# An antibody Fv against a bacterial heme-binding protein

The target is a bacterial heme-binding protein: MITLEEAKGIVSAAEQKAQQMGQPMNIAVMDAGRNLVAFHRMDGAWVASIDIAIDKAFTSAGRGLTTREIGEMAQPGQPLFGINTTNGGRIVIFAGGVPLMRDGEVVGAVGVSGGTPDEDHEVAEAGVATFG

The starting Fv, numbered sequentially along each chain, is: VH: QVQLTESGPGLVAPSQSLSITCTVSGFSHTYYVDHWVRQPPGKGLEWLVVIYSKGKTYYNSALKSRLSISKDNSKSQVFLKMNSLQTDDTAMYYCARGYVMAYWGQGTTLTVSS VL: DIELTQSPATLSVTPGDSVSLSCRASQSINNFLHWYQQKSHESPRLLIKYASRSASGIPSRFSGSGSGTDFTLSINSVETEDFGMYFCQQDYSSILTFGGGTKLEIK

The two are predicted to dock like this:
């Protein structure tokens, strides 16, 4: 189970990367039970992306996959097309969610939103890199 | 599939200006982070400049008065300009792409000589 | 600017040996340290990102460790294709810097 101290370190590193990019972000960290542990909204971050950042973490914690990977499987003609309509509509099918792994097990996830999906993913990866 | 290609003048006289272009292909996204890095003959790597997708830039502290970077996303091109060239600016010049520099061009050689 | 000091400057080894390359930062840079390989007449190649995370397509004999100021790149059982230059690079600061490099050469 991810601790608050670990989550704060993840958010700090992600936020630092977002500052370097000049892209304000919403940054969420969830545990393996999909409970929110930490959240920062950077000044100027798009308010519409608050719930998106949280739901990216929700999505990645649930399956141990990035939301990019899930999105590839959710395209028209792919086996998981329509998955974004389950779980009360909280499943995000575009990049910016990254699972937290320890010893091959999902222990939580990071969700980032405020830029392009690729920018969001890179910020999430910078946060995840401090965990281990 | 992913390819970065630098093109530049090759040989330039001292006190002149350098202009090099990096042309990028094989990417499906238009918003990227690009760097310029140089390597003098037989020496290490020296980072010069980055341009982020929204246009924010950071420059090597020692060289910032002589450097500028710009990009044209519609043509997938990144441009480096360097003024007041000296012989010690002779180096291989690389463009690189990524928040962590995962993609590199082949480099283009600049020789500054009279 | 954050200075990265790599040591040793040169390592002479026989294929099959295991080696460690050091990178020391002038201040704490958290895990914002990346490793590159550059073979003769080639462009740099990203090996390790964020101190310990392998880049795509990198053989498992390469691994990274460390955090803060002291970082290590380890190569288990050096292969003939591994000879060349190795550089560390930080992006903790908005002003990026490379280390001076370590040359891995055949004994």
């Amino acid at each position: 189970m991810i601790t608050l101290e670990e989550a704060k370190g993840i958010v700090s590193a992600a936020e630092q990367k977002a500052q370097q990019m000049g892209q304000p972000m919403n940054i969420a960290v969830m545990d393996a039970g999909r409970n929110l542990v930490a959240f920062h909204r950077m000044d100027g971050a798009w308010v519409a992306s608050i719930d998106i950042a949280i739901d990216k973490a929700f999505t990645s914690a649930g399956r141990g996959l990035t939301t990019r990977e899930i999105g590839e499987m959710a395209q028209p003609g792919q086996p998981l097309f329509g998955i974004n309509t389950t779980n009360g509509g909280r499943i995000v099918i575009f990049a910016g969610g990254v699972p937290l792994m320890r010893d091959g097990e999902v222990v939580g996830a990071v969700g980032v939103s405020g830029g392009t999906p690729d920018e969001d993913h890179e910020v999430a990866e910078a946060g995840v890199a401090t965990f281990g | 599939q992913v390819q970065l290609t630098e093109s530049g003048p090759g040989l330039v006289a001292p006190s002149q200006s350098l202009s090099i272009t990096c042309t990028v292909s094989g990417f499906s996204h238009t918003y990227y982070v690009d760097h310029w890095v140089r390597q003098p003959p037989g020496k290490g790597l020296e980072w010069l400049v980055v341009i982020y997708s929204k246009g924010k830039t950071y420059y090597n502290s020692a060289l910032k008065s002589r450097l500028s970077i710009s990009k044209d996303n519609s043509k997938s091109q990144v441009f480096l300009k360097m003024n007041s060239l000296q012989t010690d600016d002779t180096a291989m010049y690389y463009c690189a792409r990524g928040y962590v520099m995962a993609y590199w061009g082949q480099g283009t050689t600049l020789t500054v000589s009279s | 600017d954050i200075e990265l000091t790599q040591s040793p400057a040169t390592l002479s080894v026989t294929p099959g040996d295991s080696v460690s390359l050091s990178c020391r930062a002038s201040q704490s840079i958290n895990n914002f340290l990346h490793w590159y390989q550059q073979k003769s007449h080639e462009s740099p190649r990203l090996l390790i990102k964020y101190a310990s995370r392998s880049a795509s397509g990198i053989p498992s004999r390469f691994s990274g460790s460390g955090s803060g100021t002291d970082f290590t790149l380890s190569i288990n059982s050096v292969e003939t294709e591994d000879f060349g230059m190795y550089f560390c690079q930080q992006d903790y600061s908005s002003i990026l810097t490379f280390g001076g490099g370590t040359k891995l050469e055949i004994k």

All structures and binding effects described here come from computation, not experiment.

## CDR-L1, CDR-H2 and CDR-L3

The first candidate carries VL N31I, replacing an asparagine that hydrogen-bonds to the backbone of target Ala129. Predicted affinity is essentially unchanged, and the starting design remains the template for further substitutions. Ile31 packs against target Ala129 and Thr130, while VL Arg53 loses a hydrogen bond to the backbone of target Glu125. The added nonpolar contact may roughly repay the lost polar ones.

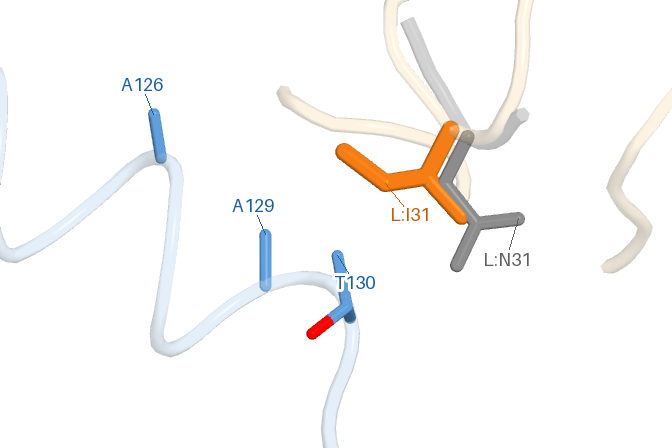
VL N31I beside target Ala126, Ala129 and Thr130, with the old side chain in gray, the new one in orange and target residues in blue. In every panel, a dashed line is a polar contact in that particular model; the text counts only contacts that most of the models share.

VH K54A shortens a CDR-H2 lysine that only grazes target Gln23 and Glu119. The modelled interface deteriorates sharply, and the Fv can no longer be placed on the target with confidence. Such slight contacts do not explain so large a loss, although a polar side chain may matter beside these two polar target residues.

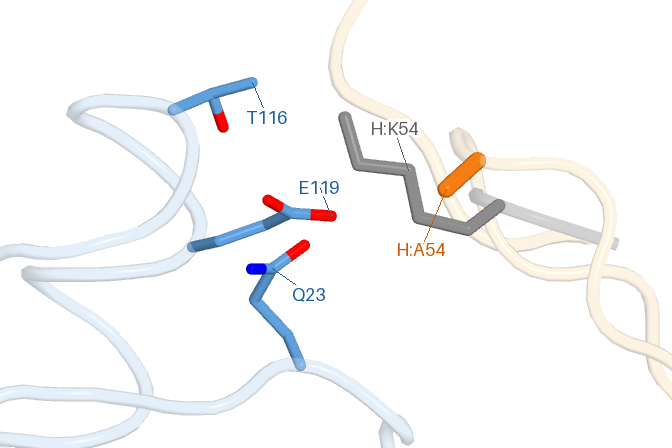
VH K54A near target Gln23, Thr116 and Glu119.

The next candidate combines VH Y58D, VL N30L and VL F32Y. In the template, VH Tyr58 brushes target Gln20, VL Asn30 brushes target Thr130, and VL Phe32 packs against target Gln16. The combination is predicted to bind far worse and yields no reliable binding orientation. The new charge, the lost amide and the added hydroxyl could each contribute, and their effects cannot be separated.

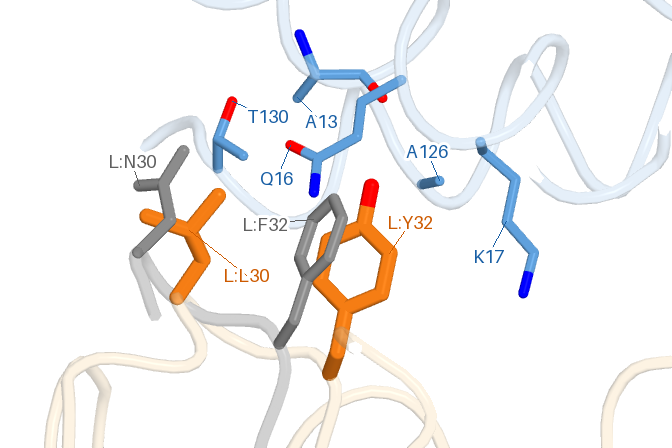
VL F32Y and N30L with target Ala13, Gln16, Lys17, Ala126 and Thr130.

VL S93K alters a CDR-L3 serine in light contact with target Gln20. Predicted affinity falls steeply, and the model settles on no convincing complex. A long, charged side chain may be hard to accommodate beside VL Asp91 and Tyr92, whose backbones both hydrogen-bond to that same glutamine.

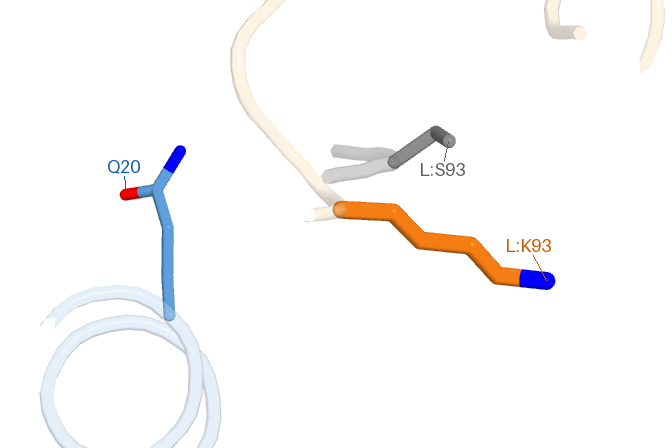
VL S93K next to target Gln20.

## Aromatic residues around target Gln20 and Met21

VH Y52K, VH Y99F and VL N31S arrive together. Both tyrosines pack on target Met21, VH Tyr99 also lies against target Glu122, and VL Asn31 bonds to the target Ala129 backbone. This set is predicted to weaken binding, and the template stays.

VH Phe99 packs on target Met21, Asp118, Glu119 and Glu122, but VH Lys52 and VL Ser31 make no lasting contact. VL Ser94 gains a hydrogen bond to the target Gln20 backbone, while VL Arg53 loses its bond to the target Glu125 backbone and VL Asp91 comes close to the like-charged target Glu122. Lost packing and charge repulsion are both plausible causes.

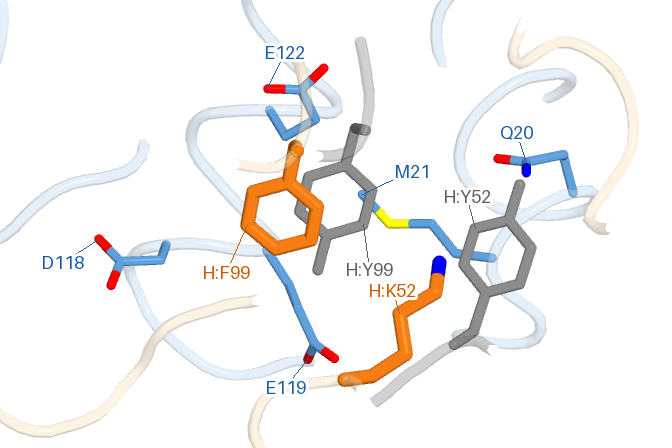
VH Y99F and Y52K among target Gln20, Met21, Asp118, Glu119 and Glu122.

Another candidate brings together VH Y52F, VH Y58T and VL Y92F. VH Tyr52 rests on target Met21, VH Tyr58 skims target Gln20, and VL Tyr92 packs on target Gln16 while its backbone bonds to Gln20. The candidate is predicted to bind worse, and its placement is too uncertain to read contacts from. Two rings survive but three phenolic hydroxyls go, so aromatic character at VH 52 and VL 92 seems not to be enough.

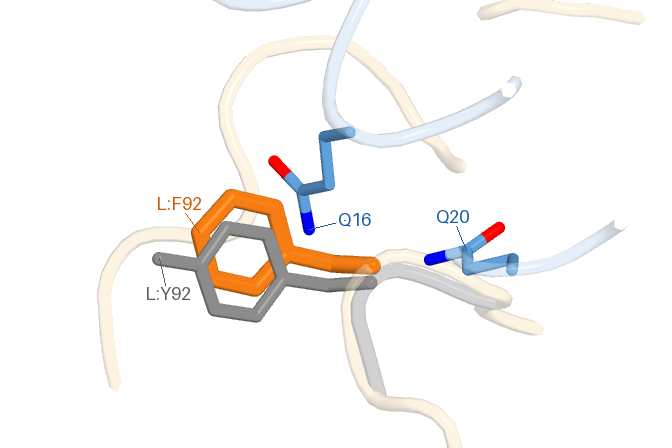
VL Y92F beside target Gln16 and Gln20.

## CDR-H1, CDR-L1 and CDR-H3

VH V33S changes a CDR-H1 valine that has no persistent contact with the target. The modelled interface improves, and this candidate becomes the template. Ser33 makes no steady contact either, but neighbouring VH Tyr32 gains a hydrogen bond to target Asp118, while VL Tyr92 loses its packing on target Gln16. The benefit is probably indirect, with the smaller, polar residue letting the loop settle differently.

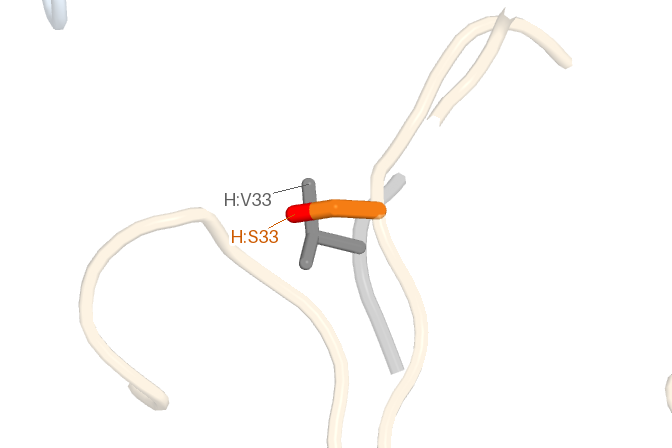
VH V33S, with no target residue close enough to be drawn.

VL N31I returns on this template, where Asn31 both packs on target Ala129 and bonds to its backbone. Predicted affinity holds level, so the substitution is not kept. Ile31 again lies against target Ala129 and Thr130, suggesting that this end of the target helix accepts packing about as readily as a hydrogen bond.

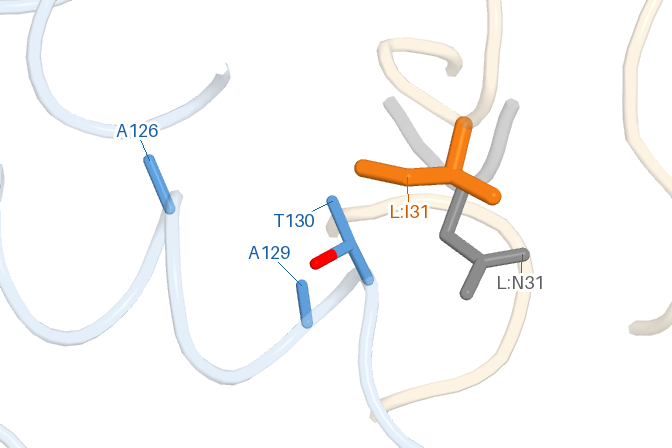
VL N31I near target Ala126, Ala129 and Thr130.

In CDR-H3, VH V100N replaces a valine at the fringe of target Glu122. The candidate is predicted to bind about as well as the template, which is retained. Asn100 only skirts target Glu122 and Glu125, and VH Tyr58 now packs on target Gln20. Neither side chain at position 100 engages the glutamates closely, which may be why polarity matters little here.

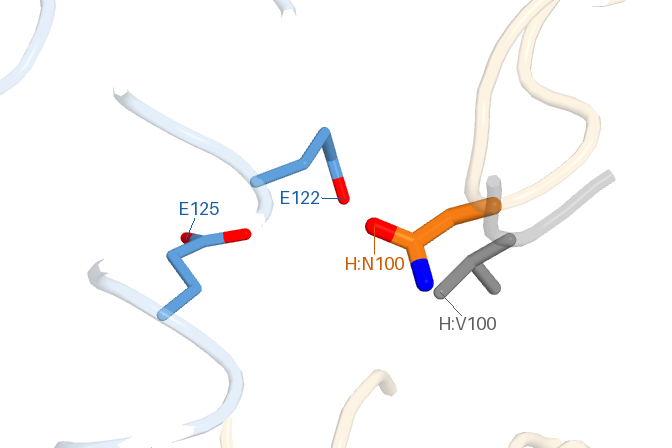
VH V100N with target Glu122 and Glu125.

## CDR-H2 and VL position 31

VH S53K puts a lysine in place of the serine that hydrogen-bonds to target Glu119. Predicted affinity falls a long way, and the template stands. Yet Lys53 packs on Glu119 and forms a salt bridge with it, VL Tyr50 gains a hydrogen bond to target Glu122, and VL Tyr92 regains target Gln16. VH Lys56 does lose a bond to the target Gln19 backbone. These contacts hardly account for the drop; fitting in a long side chain may cost more than the ion pair returns.

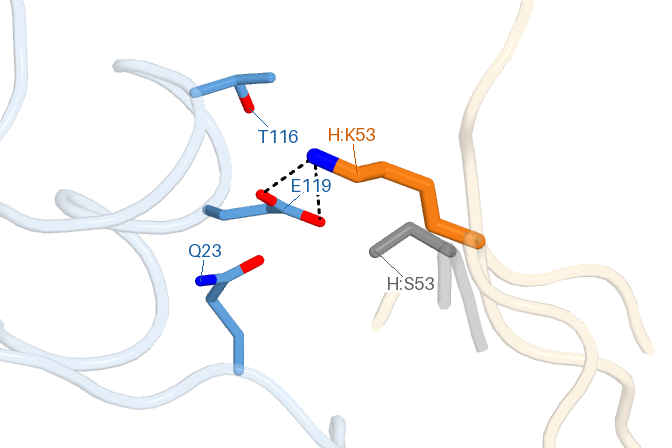
VH S53K near target Gln23, Thr116 and Glu119.

VL N31R again exchanges the asparagine that packs on and bonds to target Ala129. It is predicted to strengthen binding and joins VH V33S in the template. Arg31 makes only glancing contact with target Ala129 and Gly132, while across the interface VH Tyr58 gains a hydrogen bond to the target Gln20 backbone. The local contacts do not explain the gain, which may reflect a small shift of the whole Fv.

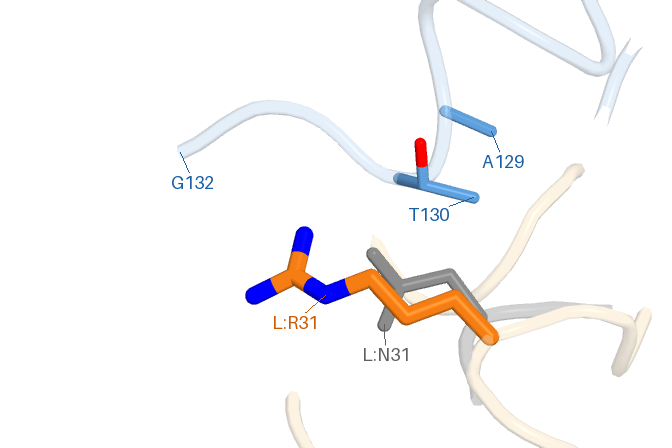
VL N31R beside target Ala129, Thr130 and Gly132.

VH K54S revisits the CDR-H2 lysine, now loosely in touch with target Gly22 and Gln23. The modelled interface neither improves nor deteriorates appreciably, so the lysine stays. Ser54 hydrogen-bonds to the target Met21 backbone and packs on Gly22, and VH Tyr31 picks up target Thr116. Although alanine was tried on an earlier template, the contrast suggests that this position needs hydrogen-bonding ability more than charge.

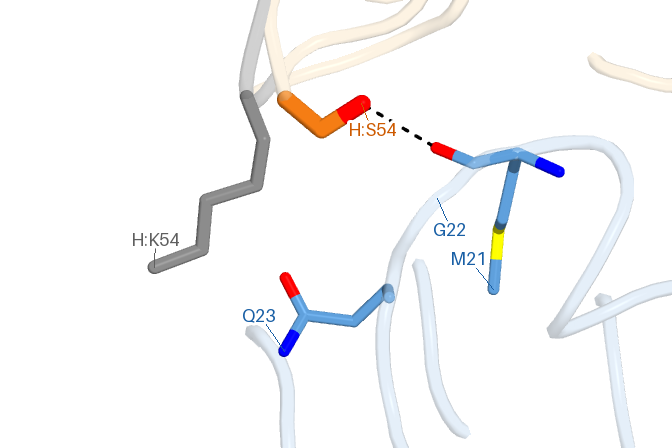
VH K54S with target Met21, Gly22 and Gln23.

With VH S53D, aspartate replaces the serine bonded to target Glu119. This candidate is predicted to bind worse and is set aside. Asp53 puts a negative charge close to Glu119, a likely repulsion, even though VH Lys54 gains a salt bridge to that glutamate and a hydrogen bond to target Gln23. Taken with the lysine result, this suggests that position 53 suits a small, uncharged residue.

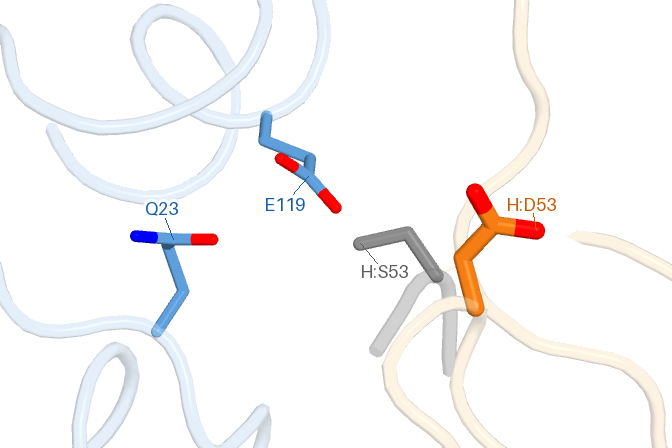
VH S53D near target Gln23 and Glu119.

## VH position 32 and VL position 31

VH Y32D, VH Y58N and VL R31F form the next candidate. In the template, VH Tyr32 packs on target Asp118, VH Tyr58 bonds to the target Gln20 backbone, and VL Arg31 grazes target Ala129 and Gly132. Together they are predicted to weaken binding greatly, leaving the template in place.

VH Asp32 has no steady contact and VH Asn58 scarcely reaches Gln20. VL Phe31 packs on target Ala129 and Thr130, and VL Arg53, Asp91 and Tyr92 gain contacts with target Val128, Gln20 and Gln16, respectively. An aspartate near the acidic target helix could be unfavourable, as could losing the Tyr58 bond, but neither is tested alone.

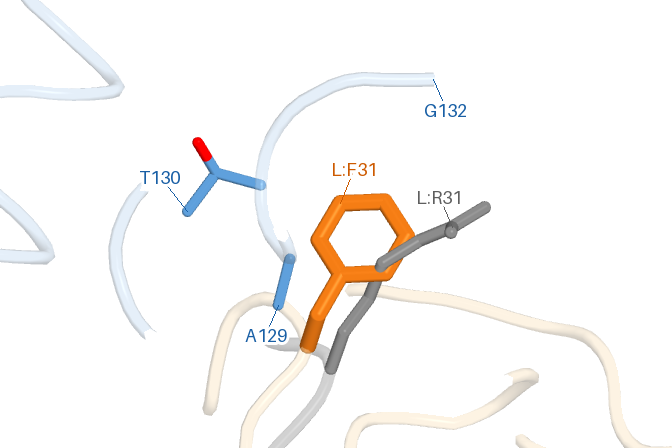
VL R31F beside target Ala129, Thr130 and Gly132.

VH Y32G, VH A102E and VL R31I remove the same tyrosine from target Asp118 and the same arginine from target Ala129 and Gly132, and replace a CDR-H3 alanine with no stable target contact. Predicted affinity rises, and all three substitutions enter the template.

Neither VH Gly32 nor VH Glu102 holds a contact, while VL Ile31 packs on target Ala129 and Thr130. VH Tyr31 takes over the packing on Asp118, and VH Lys54 bonds to target Gln23 and forms a salt bridge with target Glu119. Meanwhile VH Tyr52 leaves target Met21, and VH Ser53 and Lys56 lose their hydrogen bonds to target Glu119 and Gln19. Glycine may let CDR-H1 rearrange, but no single substitution can be credited.

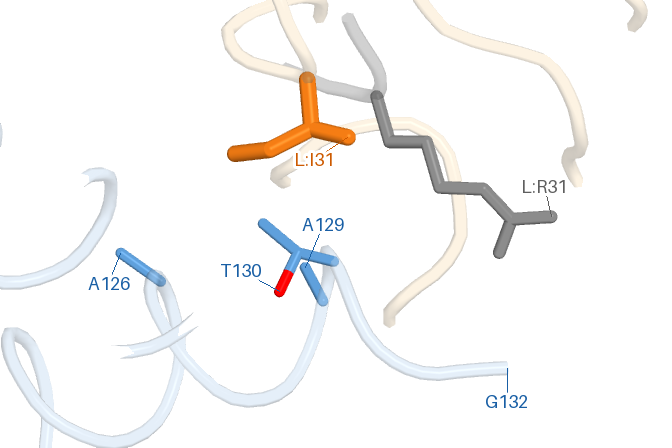
VL R31I with target Ala126, Ala129, Thr130 and Gly132.

## The VL framework

VL K49Y replaces a framework lysine that forms a salt bridge with target Glu122 in this template. The modelled interface deteriorates severely, and the lysine is kept. Tyr49 finds no steady partner, VH Tyr31 and Tyr99 both leave target Asp118, and Tyr99 loses its backbone bond to target Lys17. Renewed contacts with target Gln19, Gln20 and Met21 do not compensate. The positive charge probably helps anchor the Fv on the acidic helix.

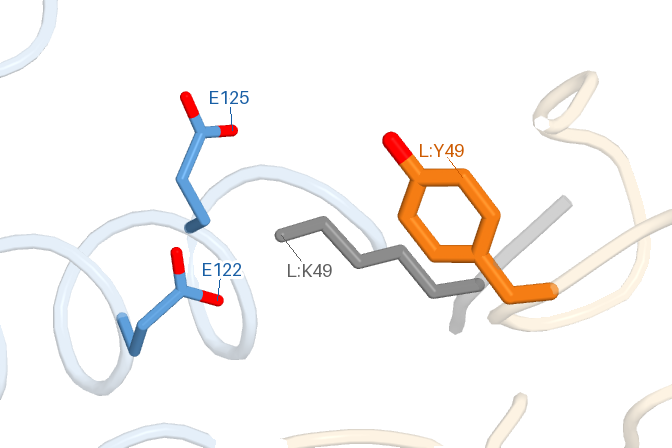
VL K49Y near target Glu122 and Glu125.

## The interface as a whole

The best design carries VH Y32G, V33S and A102E with VL N31I. It has a confidently modelled interface and is predicted to bind far better than the starting Fv: VH: QVQLTESGPGLVAPSQSLSITCTVSGFSHTYGSDHWVRQPPGKGLEWLVVIYSKGKTYYNSALKSRLSISKDNSKSQVFLKMNSLQTDDTAMYYCARGYVMEYWGQGTTLTVSS VL: DIELTQSPATLSVTPGDSVSLSCRASQSINIFLHWYQQKSHESPRLLIKYASRSASGIPSRFSGSGSGTDFTLSINSVETEDFGMYFCQQDYSSILTFGGGTKLEIK

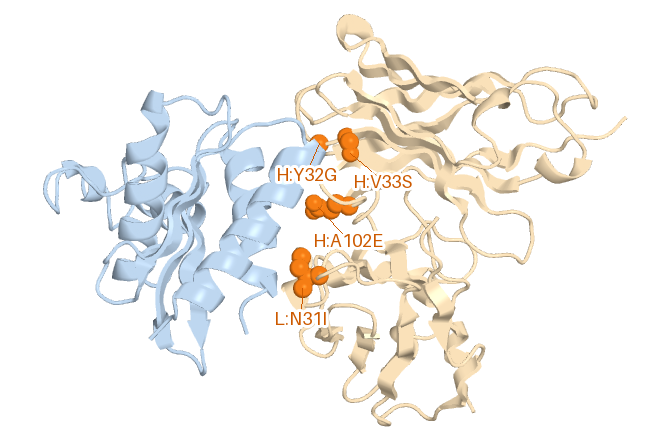
The whole final complex, with the target in pale blue, the Fv in pale orange and side chains that differ from the start as orange spheres.

The predictions favor basic side chains that can reach the target's acidic helix: VH Lys54 at Glu119, VL Lys49 at Glu122 and VL Arg53 at Glu125. Of these, VL Lys49 has the clearest support, while VH 54 also tolerates serine.

Aromatic residues supply most of the modelled packing. VH Tyr99 spans target Met21, Asp118, Glu119 and Glu122, and VL Tyr50 covers target Lys17, Glu122, Glu125, Ala126 and Ala129. VH Tyr31 rests on target Asp118, VL Phe32 and Tyr92 on target Gln16, and VH Tyr52 on target Gln20, which also hydrogen-bonds to VL Asp91.

Away from this core, the predictions favor serine over valine at VH 33, and VL 31 accepts asparagine, isoleucine or arginine, with arginine the best as a lone substitution. They argue against either charge at VH 53, alanine at VH 54, lysine at VL 93 and trading the VL 49 lysine for tyrosine. Replacing VH Tyr52 or Tyr58 also calls for caution, although that evidence comes only from combined substitutions.